The starting design is an 83-residue helical minibinder that lies across the strands and neighboring loops of its target, a DUF3168 domain-containing protein from Viridibacillus. All structures and outcomes described here are a structural model's predictions, plausible but untested by experiment.

Target sequence: MAYELPFLDLQIAIIKKLKSDPALMAKAKGVFDAVQKNQAFPYITVGEPFSMPFDTKHSTGEELNLTIHVWSQYNGKREAYELLSMCQSQLMHRGYDVTGFKIESIVRKGTQVFDDVDASTKHGVLNMKYTITNK

Starting binder sequence: SEELAEKIIKIIRSEDSVDQAIIRISQIIESLLRDAGVDGLRDVIRVLERLVEEFGRDPSIDPRIVRLLEYYVSMLKRYIANQ

Predicted starting complex, target first:
């Protein structure tokens, strides 16, 4: 059974954390959990958190994965890499605005910018894993 | 399961923009992972690996879609291997 409270609250906290970085917001047009078809580039989307079958789950907490996506139309991969680096730095830094749970650990699981030179849009991904507990 | 493959193919056919297709495909895969059991994870990997092979041979499929599916296969295999 999926546990909705930490999923939604974590996603909201991540969006707020990213939006709190003035340098990131000077480069990105926004940070969203969903995007309209004509969203101006570049932008960031925060995927839904998910748990995997072997991740720790019990009444006091769990492990949640999610993917941060960056979207860019810069000719080349530089802007996507820059945005991913800024997201990673901001998310690895403490100071999340959270209520009802505690973030025990934050692990960066990897980054990638897709290597398709013909694409008008560049897509980058950052995989993060959060260990959280209920307060 | 085969329902995931059908949803991905439908998205590719219905979306004018590869960018929007990528966003929607990502969302569908990640939503399934929220509720996946052990067998569900293995099923997702099998389906995505088959689509990587089929789409990789199909010049009408944008390579970015293939690379997105490869990302999820790699991530899931790493996850299982680290258990």
């Amino acid at each position: 059974m999926a546990y909705e409270l930490p999923f939604l609250d974590l996603q909201i906290a991540i969006i707020k954390k990213l939006k709190s970085d003035p340098a990131l917001m000077a480069k990105a047009k926004g940070v969203f959990d969903a995007v309209q078809k004509n969203q101006a580039f570049p932008y960031i989307t925060v995927g839904e958190p998910f748990s995997m079958p072997f991740d720790t789950k019990h009444s006091t907490g769990e492990e949640l994965n999610l993917t941060i996506h960056v979207w860019s139309q810069y000719n080349g991969k530089r802007e996507a890499y820059e945005l991913l680096s800024m997201c990673q730095s901001q998310l690895m830094h403490r100071g999340y605005d959270v209520t009802g749970f505690k973030i025990e650990s934050i692990v960066r699981k990897g980054t990638q910018v897709f290597d398709d030179v013909d694409a008008s849009t560049k897509h980058g991904v950052l995989n993060m894993k959060y260990t959280i507990t209920n307060k | 399961s085969e329902e995931l493959a059908e949803k991905i193919i439908k998205i590719i056919r219905s979306e004018d923009s590869v960018d929007q297709a990528i966003i929607r495909i990502s969302q569908i895969i990640e939503s399934l992972l929220r509720d996946a059991g052990v067998d569900g994870l293995r099923d997702v990997i099998r389906v995505l690996e088959r689509l990587v092979e089929e789409f990789g041979r199909d010049p009408s499929i944008d390579p970015r879609i293939v690379r997105l599916l490869e990302y999820y296969v790699s991530m899931l295999k790493r996850y299982i291997a680290n258990q």

The binder's second helix runs from target Trp71, touched by Ile22 and Ile23, to target Phe50, touched by Glu30, Leu33 and Arg34. Its third helix meets the target loop at Met52, Pro53 and Phe54. Its fourth helix spans from target Asp116 to that same loop, setting Tyr71 against the strands between them. Below, residues belong to the binder unless identified as the target's.

The first trial changes Arg78 to Met, at a fourth-helix position with no lasting target contact. The substitution is predicted to have no appreciable effect on binding and is not kept. Methionine makes no stable contact either, and the loss of a hydrogen bond from Tyr79 to the backbone of target Phe54 appears to cost little.

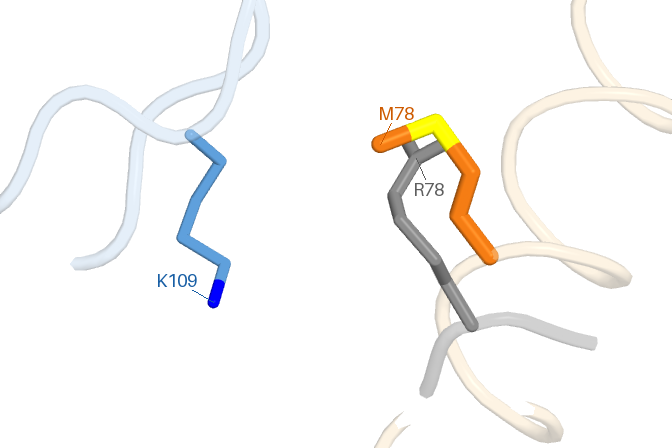
Arg78 to Met near target Lys109, with the old side chain in gray, the new in orange and the target in blue. The close-ups each come from a single predicted structure, whose polar contacts are dashed; the text counts only contacts that most of the models share.

The next substitution, Glu15 to Arg, reverses the charge of a loop residue that does not consistently reach the target. It is neutral for predicted binding, so the starting design remains the running best. Arginine also stays out of the interface, which probably explains the indifference, although Leu41 loses contact with target Met52 and Tyr71 no longer rests on target Thr67.

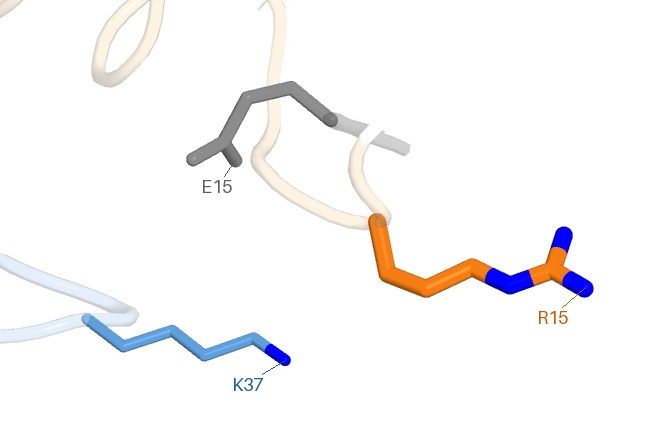
Glu15 to Arg, shown with target Lys37.

Leu41 to Met alters a third-helix residue lying against target Met52 and Pro53. All told, the variant is predicted to bind more strongly, and it becomes the running best. Met41 touches target Phe50 and Met52, Leu76 trades target Met52 for Phe50, and Tyr79 also reaches that ring. Glu30 gains a hydrogen bond to the backbone of target Glu48. The flexible, unbranched methionine may let nonpolar side chains gather more closely around the target phenylalanine.

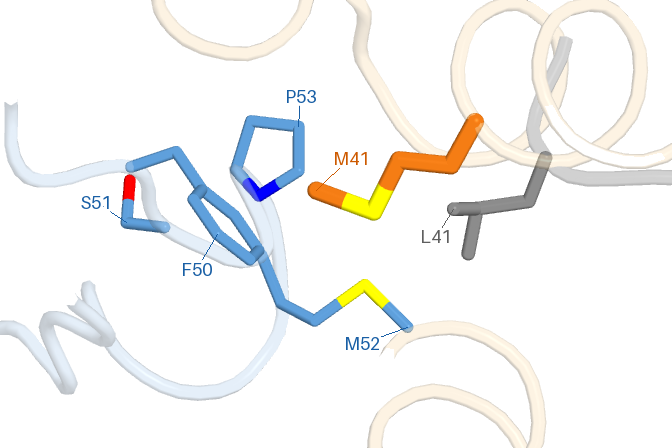
Leu41 to Met beside target Phe50, Met52 and Pro53.

On the same helix, Val38 to Leu enlarges a residue now touching target Met52 and Phe54. No appreciable effect is predicted, and valine stays. Leucine only grazes target Met52, suggesting that close packing here matters little.

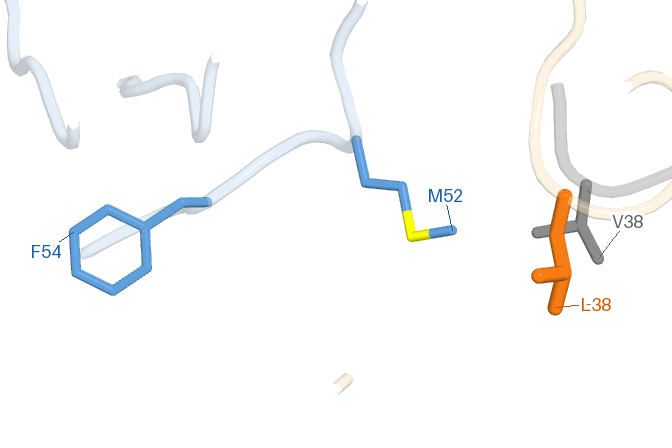
Val38 to Leu with target Met52 and Phe54.

Arg34 to Phe replaces a second-helix residue that leans on target Phe7. In predicted binding it loses to the running best and is dropped. The ring keeps that contact and adds one with target Glu4, so the contacts alone do not explain the decline.

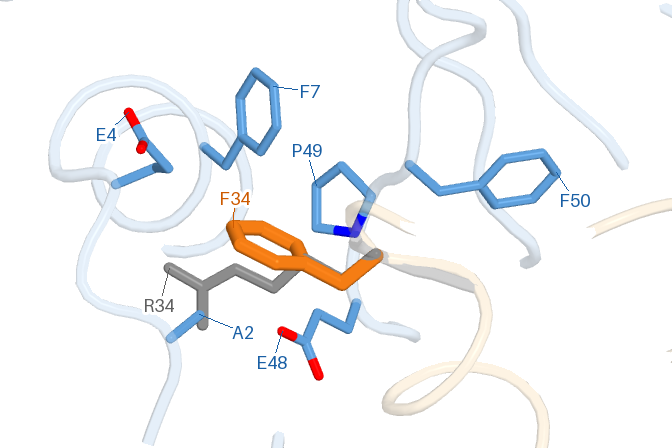
Arg34 to Phe with target Glu4, Phe7, Glu48 and Phe50.

Leu33 to Glu changes the adjacent residue, which sits against target Phe50. Overall, this variant is expected to bind far more weakly, and leucine is retained. Glutamate still reaches the ring, but partly burying a carboxylate against a nonpolar surface probably strips away water without supplying a polar partner.

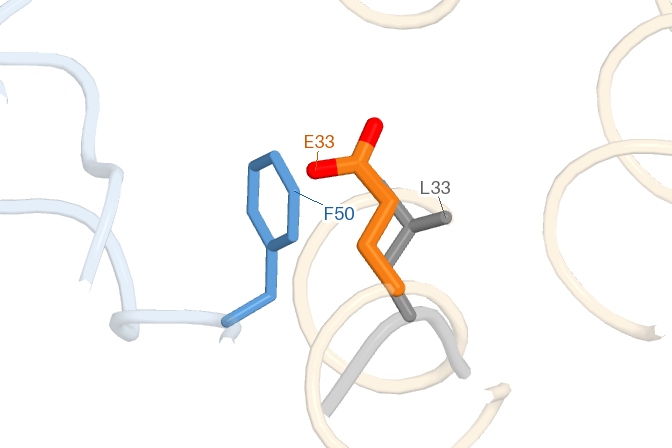
Leu33 to Glu beside target Phe50.

Ser26 to Asn concerns a small second-helix residue that only brushes target His69. The prediction is strongly unfavorable, and serine stays. Asparagine lightly touches target His69, Trp71 and His123. Some packing is gained elsewhere, but Glu30 loses its bond to the backbone of target Glu48, and Tyr71 its packing against target Thr67. The larger amide may crowd its neighbors out of position.

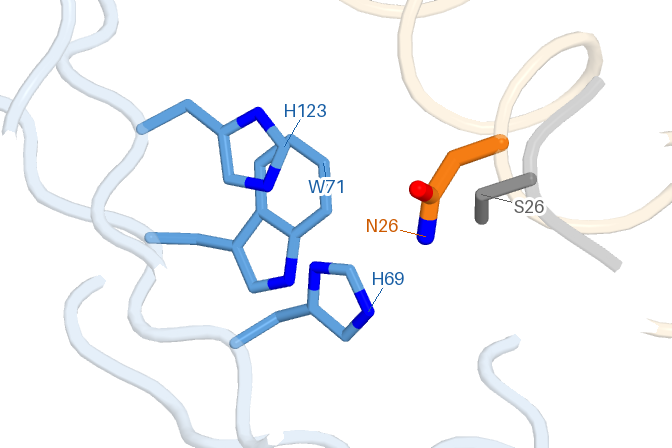
Ser26 to Asn among target His69, Trp71 and His123.

Glu30 to Asp shortens a second-helix side chain that hydrogen bonds to target His69 and the backbone of target Glu48. The substitution is a winner for predicted binding and joins Met41 in the running best. Aspartate gives up the histidine bond but keeps the backbone bond and settles against target Glu48. Meanwhile, Ile23 reaches target Tyr43, and Gln27 bonds to the backbone of target Asp33. Removing one methylene plausibly lets the helix sit closer.

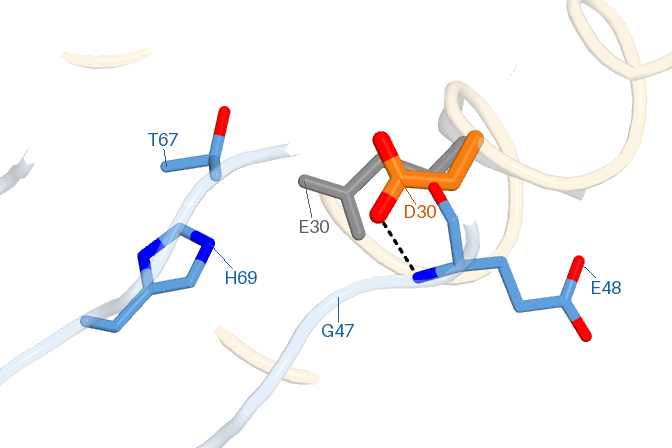
Glu30 to Asp with target Gly47, Glu48, Thr67 and His69.

Gln83 to His changes the binder's C-terminal residue, which touches target Met52. On balance, the variant is predicted to bind about as well and is not adopted. Histidine adds contact with target Phe54 and a hydrogen bond to target Glu63, but such additions may be worth little at a chain end that is probably mobile.

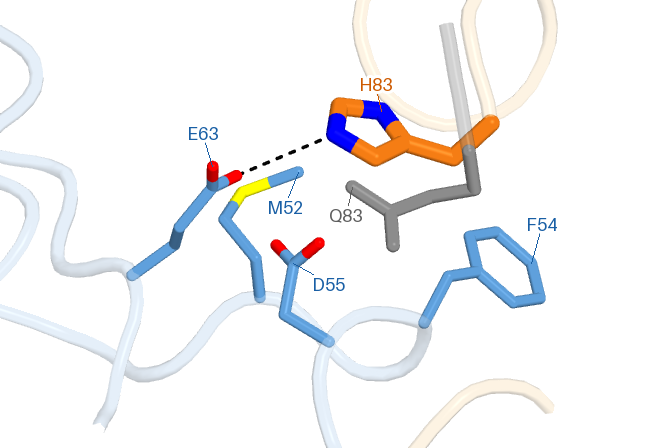
Gln83 to His near target Met52, Phe54, Asp55 and Glu63.

Arg67 to Ser trims a fourth-helix residue resting on target Phe114. The computed effect is unfavorable, so arginine remains. Serine still touches the ring, Met41 reaches target Pro53, and Arg64 gains a salt bridge to target Asp116, but Gln27 loses its bond to target Asp33. Arginine may cover the ring more fully, and its charge may suit the acidic loop nearby.

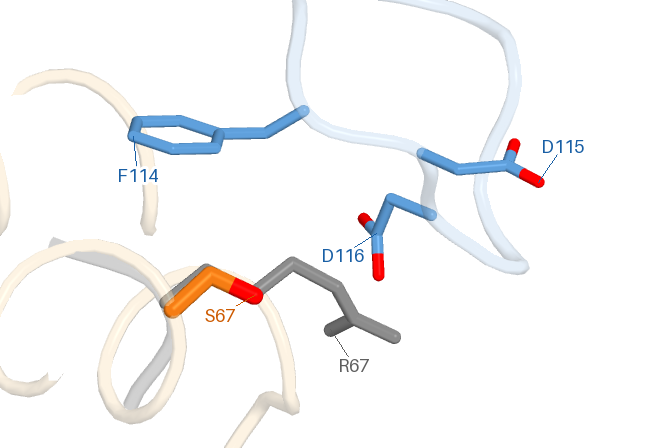
Arg67 to Ser beside target Phe114, Asp115 and Asp116.

Tyr71 to Arg replaces a residue that hydrogen bonds to target Thr67 and nestles against target Thr67, Phe114 and Val125. It loses heavily in predicted binding and is discarded. The variant cannot be placed reliably on the target, so its contacts are unknown, though a charge would seem ill suited to this largely nonpolar patch.

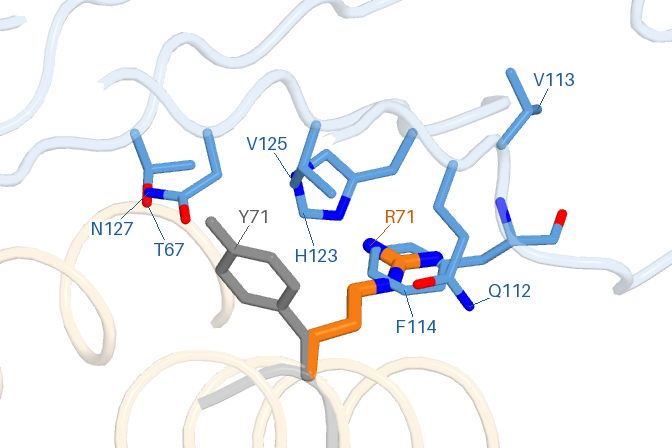
Tyr71 to Arg, with the variant overlaid on the earlier pose near target Thr67, Phe114 and Val125.

Asp30 to Phe puts an aromatic ring in place of the carboxylate bonded to the backbone of target Glu48. Altogether, the variant is predicted to bind far more weakly, and aspartate stays. No dependable binding arrangement emerges. A phenylalanine side chain cannot make that hydrogen bond and is probably too bulky for the site.

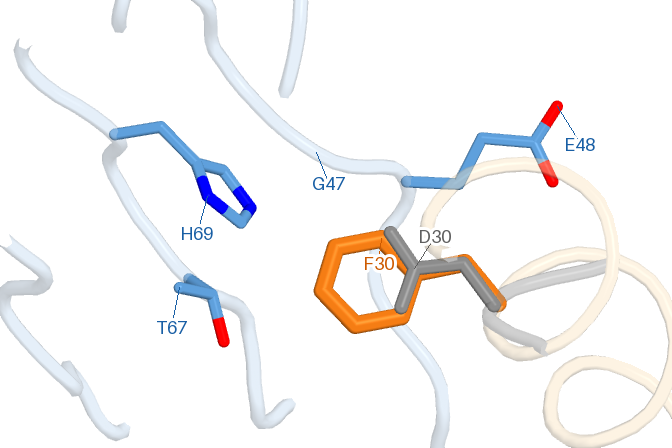
Asp30 to Phe, with the variant superimposed on the earlier pose near target Gly47, Glu48, Thr67 and His69.

Arg34 to Met offers a flexible, uncharged chain where arginine meets target Phe7. The modelled effect is strongly unfavorable, and the substitution is rejected. Methionine preserves that contact, but Asp30 loses its bond to target Glu48, Ile23 leaves target Tyr43, and Gln20 leaves target Lys37. Since both nonpolar replacements fare worse, positive charge may matter here: in the starting complex, Arg34 forms a salt bridge with target Glu48.

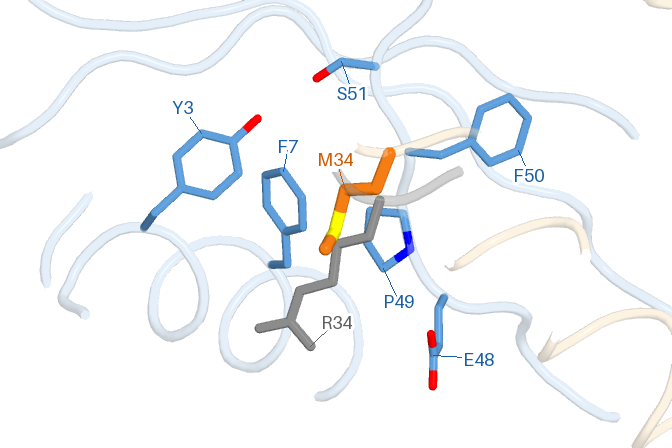
Arg34 to Met with target Phe7, Glu48, Phe50 and Ser51.

Tyr71 to Leu removes the hydroxyl bonded to target Thr67 and the ring lying against target Phe114 and Val125. It is a loser for predicted binding by a wide margin, so tyrosine is kept. As with arginine, the binder's placement is uncertain. Hydrophobicity alone seems insufficient, though neither trial separates the role of the ring from that of the hydroxyl.

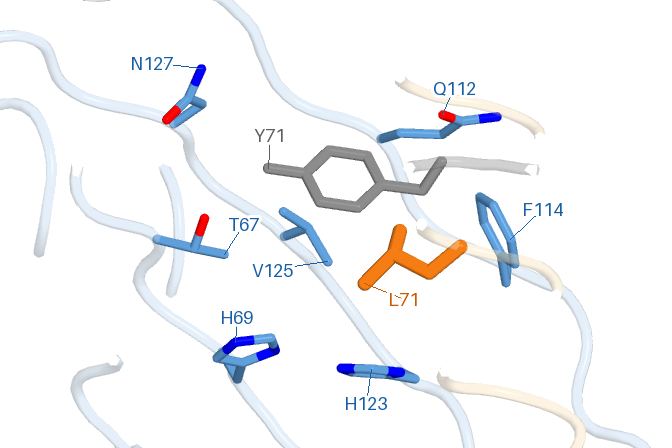
Tyr71 to Leu with target Thr67, His69, Phe114 and Val125.

Tyr79 to Ile alters a fourth-helix residue that now touches target Phe50. All told, the variant is expected to bind more strongly, and it becomes the running best. Isoleucine contacts target Phe50, Met52 and Pro53. Met41 also reaches that proline, and Asp19 hydrogen bonds to target Tyr43, while Gln20 parts from target Lys37. The compact, branched side chain probably fits the contour of the loop better than tyrosine does.

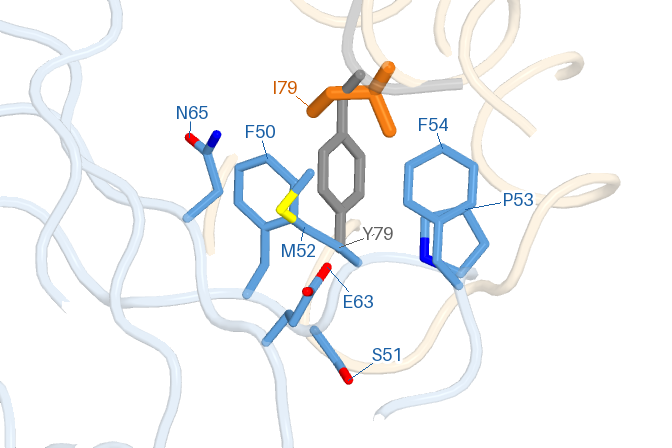
Tyr79 to Ile beside target Phe50, Met52, Pro53 and Phe54.

Ile22 to Val takes one carbon from a second-helix residue against target Trp71. Essentially no effect is predicted, and isoleucine stays. Valine maintains the contact, so either branched side chain appears adequate.

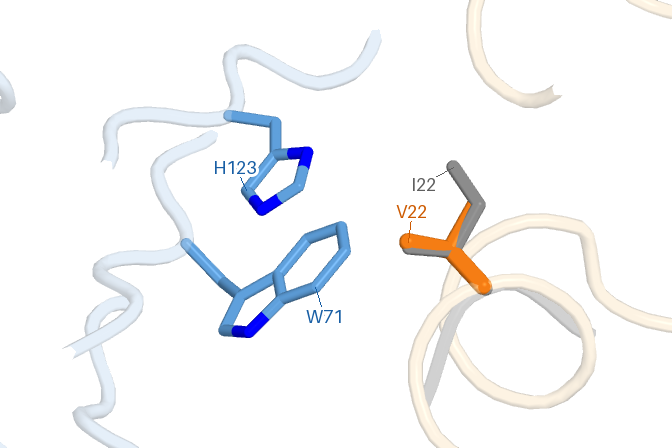
Ile22 to Val with target Trp71 and His123.

Arg64 to Tyr replaces a fourth-helix residue that lies along target Asp116 and Ala119 and hydrogen bonds to the backbone of target Thr121. It loses badly in predicted binding and is not carried forward. The binder shifts, bringing tyrosine against target Met52 and Asn65, with a hydrogen bond to target Glu63. Asp19 separates from target Tyr43 and Trp71, and Ile23 from target Val35. Arginine's hold on the loop may therefore help keep the whole binder in register.

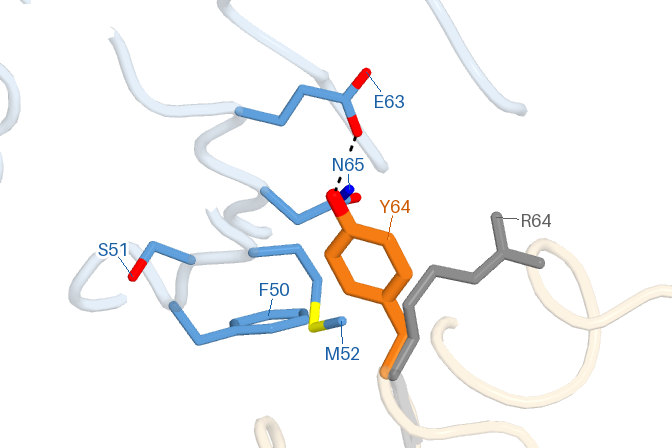
Arg64 to Tyr, with the earlier binder overlaid on the new pose near target Met52, Glu63 and Asn65.

The best design overall combines Leu41 to Met, Glu30 to Asp and Tyr79 to Ile. It is predicted to bind far better than the starting design, and its interface is modelled with confidence.

Final binder sequence: SEELAEKIIKIIRSEDSVDQAIIRISQIIDSLLRDAGVDGMRDVIRVLERLVEEFGRDPSIDPRIVRLLEYYVSMLKRIIANQ

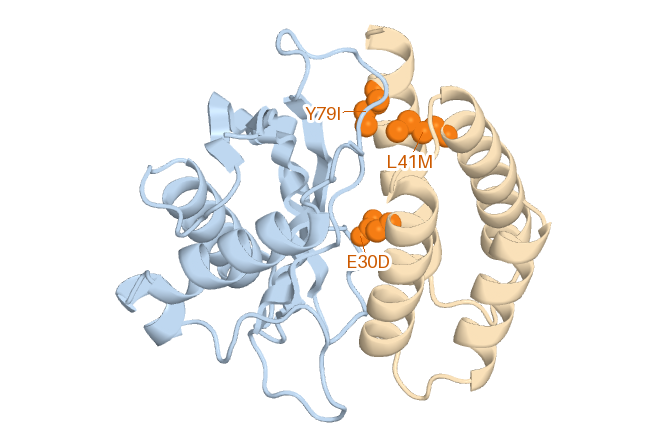
The final complex, with the target in pale blue, the binder in pale orange and the substituted side chains as orange spheres.

Against this target, the predictions favor a nonpolar cluster around target Phe50, Met52 and Pro53, built from Leu33, a flexible Met41 and a compact Ile79, with Met75 and Leu76 alongside. They favor tyrosine at position 71, against target Thr67, Phe114 and Val125, and a short acid at position 30 that bonds to the backbone of target Glu48. Arginine is preferred over the alternatives tried at position 34, near target Phe7 and Glu48, and at positions 64 and 67, along the target loop bearing Phe114 and Asp116. Either isoleucine or valine serves at position 22, against target Trp71.

The predictions disfavor an acid at position 33, added bulk at 26 or 30, and the loss of Tyr71 or those interface arginines, while the substitutions tried at 15, 38, 78 and 83 make little difference. The modelled gains come from refining the length and shape of side chains already in the interface.